# Shaping a minibinder against a penicillin-binding protein

A phenylalanine on a loop of this Actinomycetes penicillin-binding protein offers its aromatic ring to a partner. The site around it combines tyrosine, isoleucine and proline with positively charged arginines, and the partner here is a helical minibinder of 75 residues.

Target sequence: MTSGDRDDERGHGIVAGVDTVHSPENPGDPAIPVDLDLPHELGVTDADGPVHLQGDPGRVRDLASVSKPVTALGVLIAVERSLLDLDEPAGPDGSTVRHLLAHTAGFPFEGEETVAAPGTRRIYSNTGFEVLAAHLEDATGYPIDEWLEQTVVAGLDLTDLEITGSPAAGYRGSIRDLLAIGRELLAPTLIGEELWREATSVQFPGLKGILPGYGRQDPNDWGLGFEIRGTKQPHWTGAGSSPRTFGHFGQSGSYLWVDPEVGLAAAFLGERPFSEEHARAWPAVTDAILERCAPGAA

Starting binder sequence: NRLSRVLAEMSADQLIRFVQQQMAAPPTREQFESMADAARNDRGEFARQMDEILEKHFPEKEDLDDLADFAKALL

The two are predicted to dock like this:
């Protein structure tokens, strides 16, 4: 496909009394301002398909912790298929699949020795997701990469996702594929509505904790594998983002958010690791997305 | 404490990025650059300054222990 058609100089003329000048043109949708001096990819989608793309949508980059929504979706599909139950034992004594997904199993960020009883603290944990993935492998009988290939990848026709390394932070992917995942999370087809509502609702409400990169949050709300914005401040989403916004950001300078109130999801990938520059610039990017792309904007 | 020991192993650039990430209102760019410049000949002193900033901002031990774990992952 040639991008020249999208940048066609054909303009819209105002014809008196009749709108007979058809303009099937899509001439260079204005870029969303990104006040970051780095190569990046940004995409926005509604449930029906992409509404904005900038950068190379097929470029594969490290997802870092944006890998966790992918792993979580694989777990939720297994729950939907009755291969495991959210409340079955998994991880430390007294923990369940639910505790692992919601970062309340008592694991530290990394390390196998727990530091809290299940359900008593919110501690973001890579170890918890690695234990969760091993549990998923036992429950399905497949290695995690094969399970995700036959469920998430096949179910969403993903073309670029690389399921390598840790299920907590090791995957690579493209904006194109992240937007397909975002569409699934806006309007699920691989899981039922009841499970989707549960997965995007606060689990173990009221727990505080450190949101890495954003300090202590009180509460530090999570769903089943997704951070939930709530009223968190400071936050990587926009000032205009709804409290029901959920998703994840990653230390590779990556994010995926889903705002069900406005029916949008957005993803960002970039060349440099997460830094104060991302933290400063990202909220304005999301506010610009909401201002331009949300239904009230049209 | 655990955080102090992990921070002592970080480079100046790692320390700057880590501290900036933990706070809504970190030291100003000028203050931060001044601290970084002063510490380039004494990484140990810079790490102590960063630890003091974090300990003031996160007075609860549980938060500092979690931060230590997050900082260790950057090594």
């Amino acid at each position: 496909m040639t991008s020249g058609d999208r940048d066609d100089e054909r303009g819209h003329g105002i014809v008196a009394g009749v709108d007979t000048v058809h303009s099937p043109e899509n001439p260079g949708d204005p870029a969303i301002p990104v006040d970051l001096d780095l190569p990046h990819e940004l995409g926005v989608t509604d449930a029906d398909g992409p509404v904005h793309l900038q950068g190379d949508p097929g470029r594969v980059r490290d997802l870092a912790s944006v890998s966790k929504p992918v792993t979580a979706l694989g777990v939720l599909i297994a729950v939907e298929r009755s291969l495991l139950d959210l409340d079955e034992p998994a991880g430390p004594d007294g923990s369940t699949v639910r505790h692992l997904l919601a970062h309340t199993a008592g694991f530290p960020f990394e390390g196998e020795e727990t530091v809290a009883a299940p359900g008593t603290r919110r501690i973001y944990s890579n170890t918890g997701f690695e234990v969760l993935a091993a549990h998923l492998e036992d429950a399905t009988g497949y290695p995690i990469d094969e399970w995700l290939e036959q469920t998430v990848v096949a179910g969403l026709d993903l073309t670029d996702l690389e399921i390598t390394g840790s299920p907590a932070a090791g995957y690579r992917g493209s904006i194109r594929d992240l937007l397909a995942i975002g569409r699934e999370l806006l309007a699920p087809t691989l899981i039922g509505e009841e499970l989707w509502r549960e997965a995007t609702s606060v689990q173990f409400p009221g727990l505080k904790g450190i949101l890495p990169g954003y300090g202590r949050q009180d509460p530090n709300d999570w769903g089943l594998g997704f951070e939930i914005r709530g009223t968190k401040q400071p936050h990587w989403t926009g000032a205009g983002s709804s409290p029901r916004t959920f998703g994840h950001f990653g230390q590779s300078g990556s994010y995926l958010w889903v705002d069900p109130e406005v029916g949008l999801a957005a993803a960002f990938l970039g060349e440099r690791p997460f830094s104060e520059e991302h933290a400063r610039a990202w909220p304005a990017v999301t506010d610009a997305i909401l201002e331009r792309c949300a239904p009230g904007a049209a | 404490n655990r955080l102090s020991r992990v921070l002592a192993e970080m480079s100046a650039d790692q320390l700057i990025r880590f501290v900036q990430q933990q706070m809504a209102a970190p030291p100003t760019r000028e203050q931060f650059e001044s601290m970084a410049d002063a510490a380039r000949n004494d990484r140990g002193e810079f790490a102590r300054q960063m630890d003091e900033i974090l300990e003031k901002h996160f007075p609860e031990k549980e938060d500092l222990d979690d931060l230590a774990d997050f900082a260790k992952a950057l090594l």

All structures and outcomes below are computed predictions, untested by experiment. Each round makes replacements in the template, the best design so far. Positions up to 75 belong to the binder, and every target residue named has a number above 100.

## Helix 5 and the loop before it

Round 1 replaces E with Y at position 62, and the predicted effect is unfavorable for binding. In the template, E62 on helix 5 lies against target R121 and forms a salt bridge with it. Tyrosine cannot supply that negative charge, which may explain the decline. The variant has no reliable placement on the target, so its contacts are unknown.

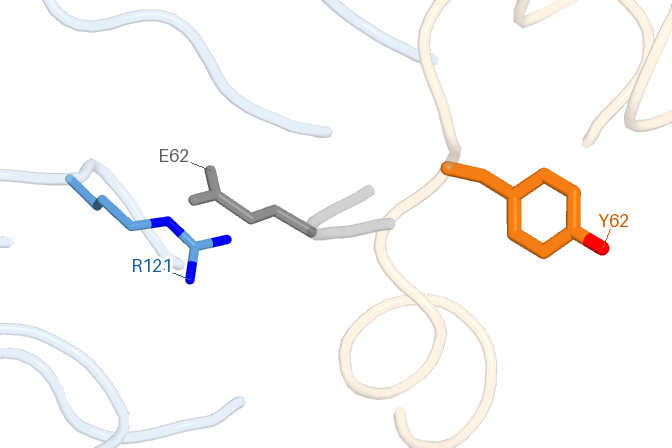
E to Y at position 62 near target R121, with the variant laid onto the template's pose, the old side chain gray, the new one orange and target residues blue. Throughout, dashed lines are the polar contacts of just the one model drawn; some don't hold up in repeat predictions, and the text doesn't count them.

Round 2 combines A to D at position 24, E to Y at position 62 and F to M at position 70, a set predicted to reduce affinity. In the template, loop residue A24 grazes target P234, while F70 on helix 5 nestles among target F109, Y124, I210 and P212. The variant cannot be placed with confidence. Added charge, the lost R121 salt bridge and the missing aromatic ring could each contribute.

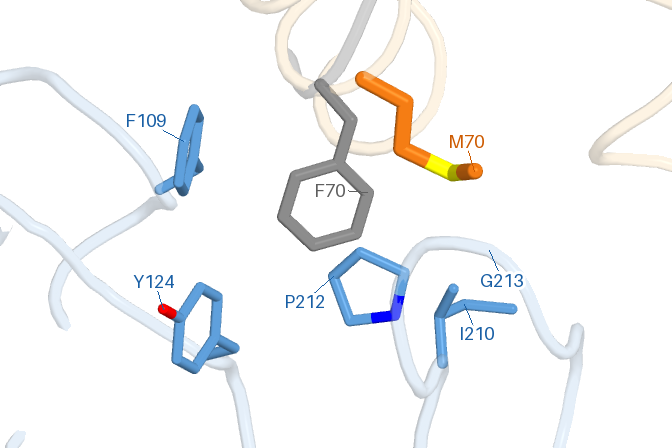
F to M at position 70, laid onto the template's pose, with target F109, Y124, I210, P212 and G213.

In round 3, with S to A at position 34, E to D at position 60 and F to M at position 70, predicted binding weakens. S34 on helix 3 has no lasting target contact, whereas loop residue E60 forms salt bridges with target K208 and R216. Aspartate has a shorter reach, and flexible methionine may fill the hydrophobic patch less well than a flat ring. The new pose is uncertain, and this round cannot separate the causes.

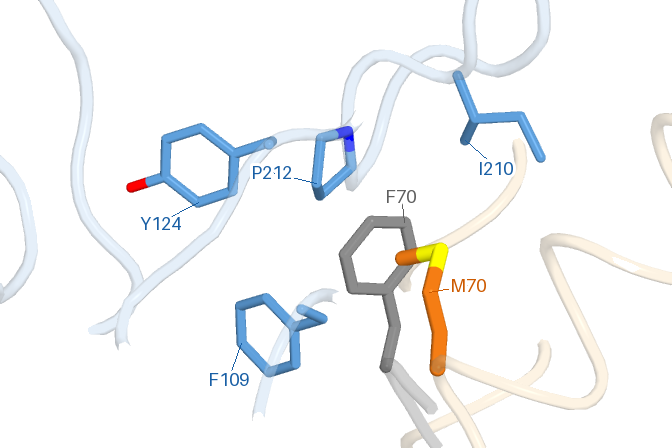
F to M at position 70, with target F109, Y124, I210 and P212.

Round 4 replaces D with S at position 69, and the computed effect is neutral for binding. D69 on helix 5 only brushes target P108 and F109. Serine makes a hydrogen bond to the F109 backbone, but binder F70 loses contact with target Y124, so gain and loss may cancel. The starting design remains the template.

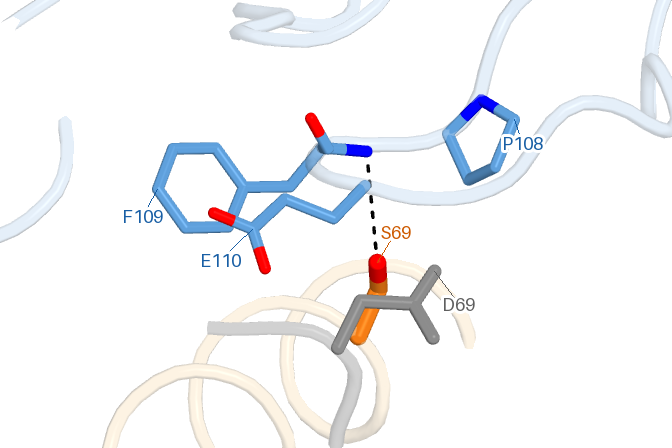
D to S at position 69, with target P108, F109 and E110.

Round 5 pairs F to G at position 58 with L to D at position 67, and is modelled as affinity-reducing. Loop residue F58 rests on target I210 and R216, and L67 on helix 5 also meets I210. No dependable pose emerges for the variant. Glycine removes a side chain and aspartate brings charge to a nonpolar surface, so either could spoil the packing around I210.

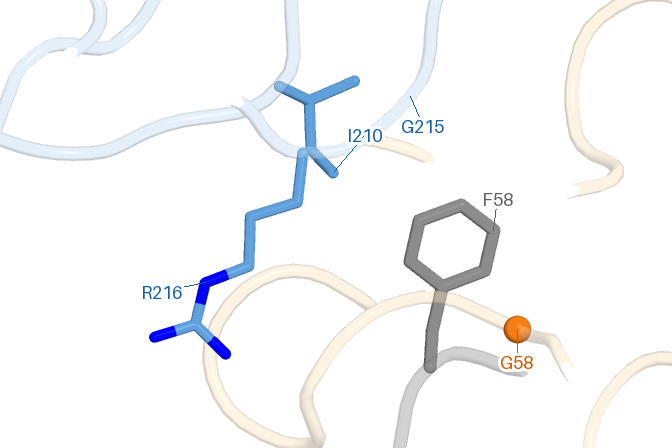
F to G at position 58, laid onto the template's pose, with target I210, G215 and R216.

In round 6, with F to V at position 58, E to R at position 60 and E to A at position 62, binding is expected to weaken. Valine offers target I210 less surface, arginine puts positive charge near target K208 and R216, and alanine cannot form a salt bridge with target R121. All are plausible causes, but the variant's position is unresolved. The template is unchanged.

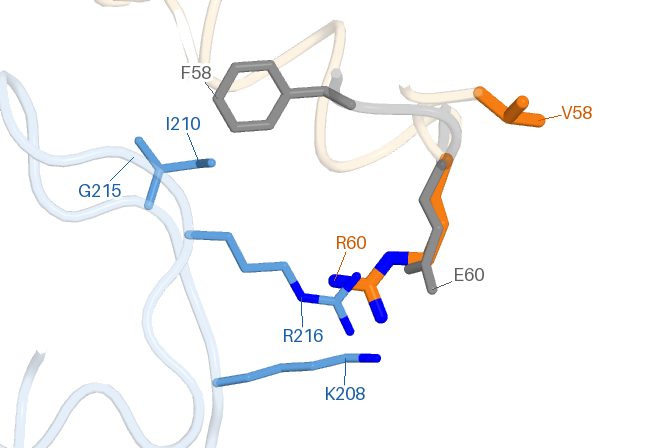
E to R at position 60 and F to V at position 58, laid onto the template's pose, with target K208, I210, G215 and R216.

## Outside the contact surface

Round 7 introduces S to Q at position 4, S to T at position 11 and S to A at position 34, and the predicted effect is favorable for binding. These residues lie in helix 1, a loop and helix 3, respectively. None holds a steady target contact before or after, so contacts do not explain the gain. All three replacements enter the template.

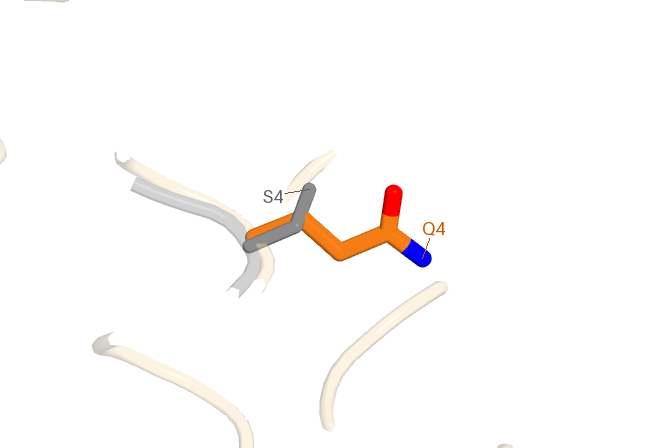
S to Q at position 4, with no target residue near enough to draw.

## Along helix 5 and its adjoining loop

Round 8, D to H at position 69, is predicted to be affinity-neutral. Histidine settles against target P108, which aspartate only skims, but binder Q20 loses its packing against target E276. The changes may offset each other, and the template keeps D69.

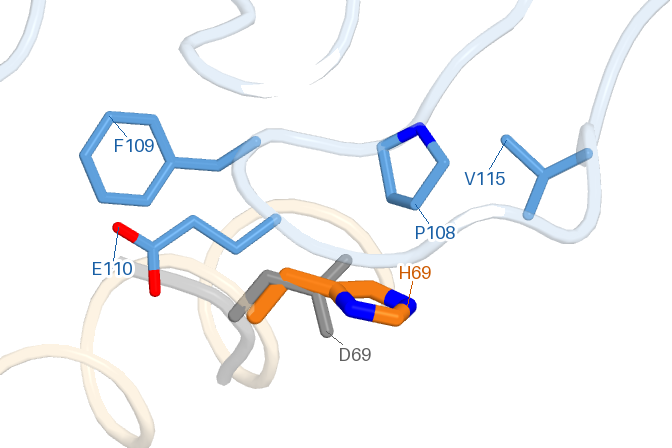
D to H at position 69, with target P108, F109, E110 and V115.

In round 9, with D to Y at position 69, modelled binding improves. Tyrosine turns the glancing contact with target P108 into real packing, and aromatic rings often sit well against proline. Since histidine also reaches P108 without a net benefit, and serine brings none either, the broader, more hydrophobic ring may be what matters. Y69 is carried forward.

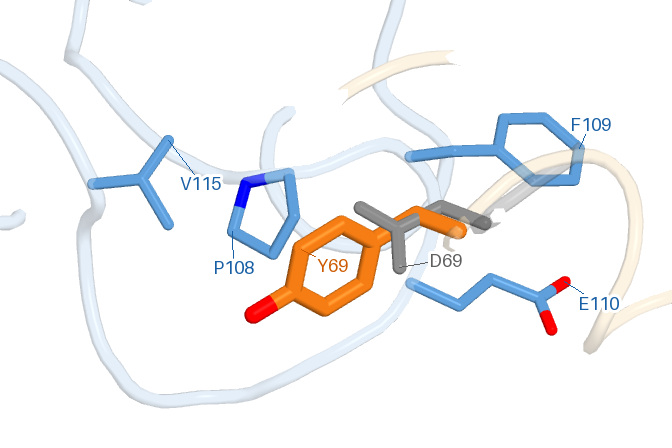
D to Y at position 69, with target P108, F109, E110 and V115.

Round 10 replaces P with Y at position 59, and the expected effect is unfavorable for binding. P59 makes only marginal contact with target R216, and tyrosine finds no stable partner. Proline's rigidity may help orient its loop neighbors F58 and E60. The template retains it.

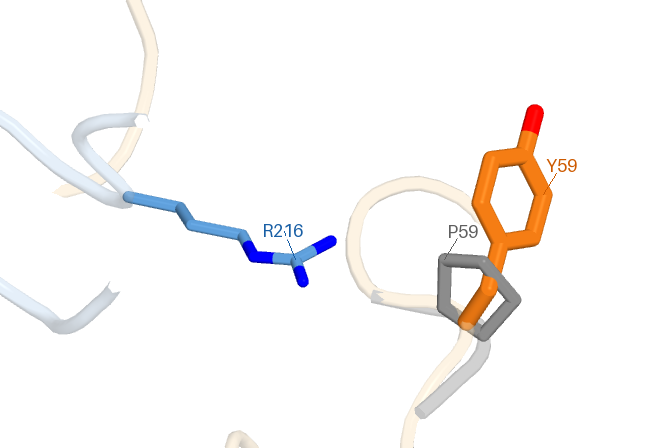
P to Y at position 59, with target R216.

Round 11, E to W at position 62, is predicted to reduce affinity sharply. In this template, E62 lies against target R121 and makes a backbone hydrogen bond to it, whereas the tryptophan variant has no trustworthy pose. Together with round 1, this suggests that a bulky neutral ring suits R121 less well than a flexible acid. E62 stays.

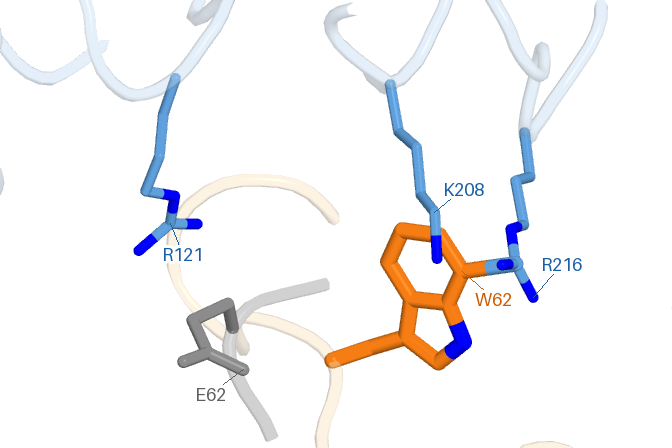
E to W at position 62, with target R121, K208 and R216.

## Around the target segment from G213 to R216

In round 12, with M to L at position 10 and M to F at position 23, computed binding improves greatly. Neither methionine has a persistent target contact. Nor does L10 in its loop, and F23 on helix 2 merely grazes target G213.

The larger changes occur elsewhere. Binder R17 gains hydrogen bonds to target Q251, including its backbone, and to the backbone of target F274. Meanwhile, Q21 loses its backbone hydrogen bond with target Y214, A24 leaves target P234, and D63 leaves target I210. The pair may alter how the binder packs and seats itself, though neither replacement can be credited alone. Both join the template.

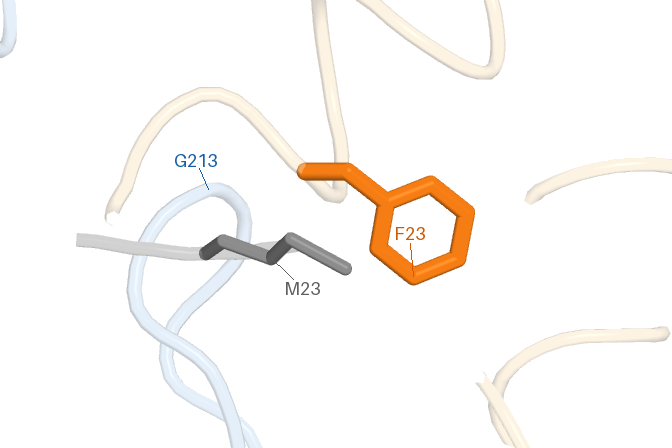
M to F at position 23 near target G213, with the old binder laid onto the new pose.

Round 13 replaces P with L at position 26, and the predicted effect is favorable for binding. Proline at this loop position has no regular target contact, while leucine lies against target Y214 and G215. Binder Q20 also gains packing against target E276 and a hydrogen bond to its backbone, and E60 gains a salt bridge with target R216. A longer nonpolar side chain and a freer backbone may both help. L26 is kept.

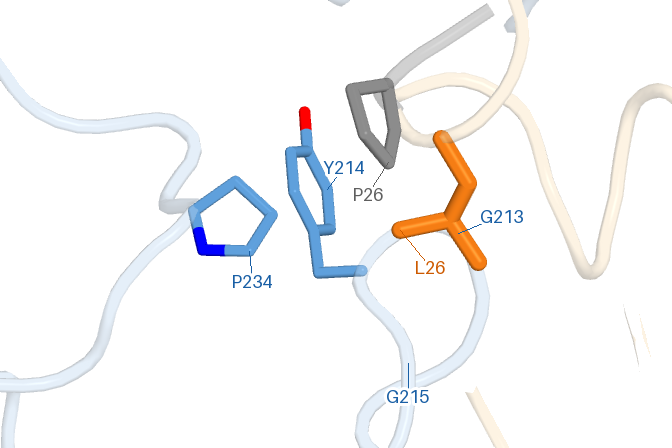
P to L at position 26, with target G213, Y214, G215 and P234.

Round 14, E to D at position 60, is modelled as affinity-neutral. The shorter acid preserves the salt bridge with target R216, although Q20 loses its contacts with target E276 and D63 no longer packs against R216. Charge appears to matter more than length here, and the template keeps E60. Along with round 7, this points to F to M at position 70 as the likeliest liability in round 3, though the templates differ.

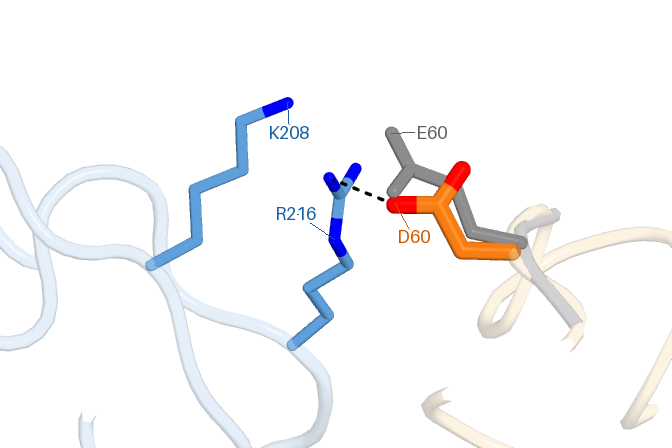
E to D at position 60, with target K208 and R216.

## The whole interface

The best design overall comes from round 13 and is predicted to bind far better than the start. It carries Q4, L10, T11, F23, L26, A34 and Y69.

Final binder sequence: NRLQRVLAELTADQLIRFVQQQFAALPTREQFEAMADAARNDRGEFARQMDEILEKHFPEKEDLDDLAYFAKALL

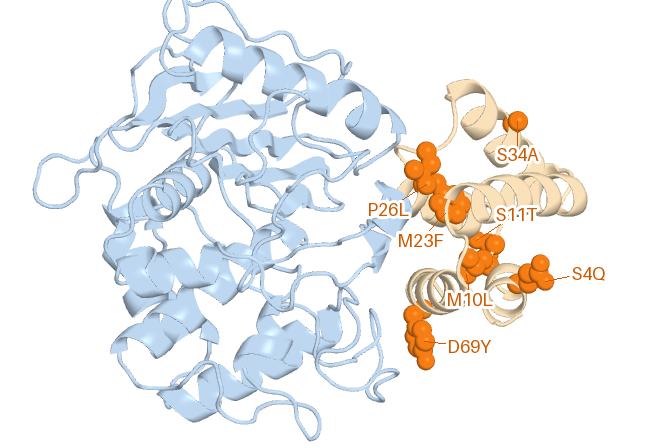
The final complex, with the target pale blue, the binder pale orange and side chains that differ from the start as orange spheres.

The predictions favor a binder that covers the target's nonpolar surfaces with substantial side chains. In the confidently modelled final interface, F70 meets target F109, Y124 and P212, with A73 also against F109, while F58 and L67 cover target I210. Single replacements support tyrosine at position 69, which here touches target P108 and V115, and leucine at position 26, against target Y214 and G215.

They also favor acids facing the target's arginines: E62 and D66 for R121, and D63 with either E or D at position 60 for R216. Binder residues 21, 22, 24 and 25 form backbone hydrogen bonds with target G213, so the shape of that stretch probably matters. L10 and F23 are favored as a pair, and Q4, T11 and A34 as a group, despite little or no direct contact.

The predictions argue against large aromatic residues at position 62 and against trading P59 for tyrosine. Less certainly, because these replacements occur only in combinations, they discourage removing the rings at positions 58 and 70, placing an acid at position 67, or reversing the charge at position 60.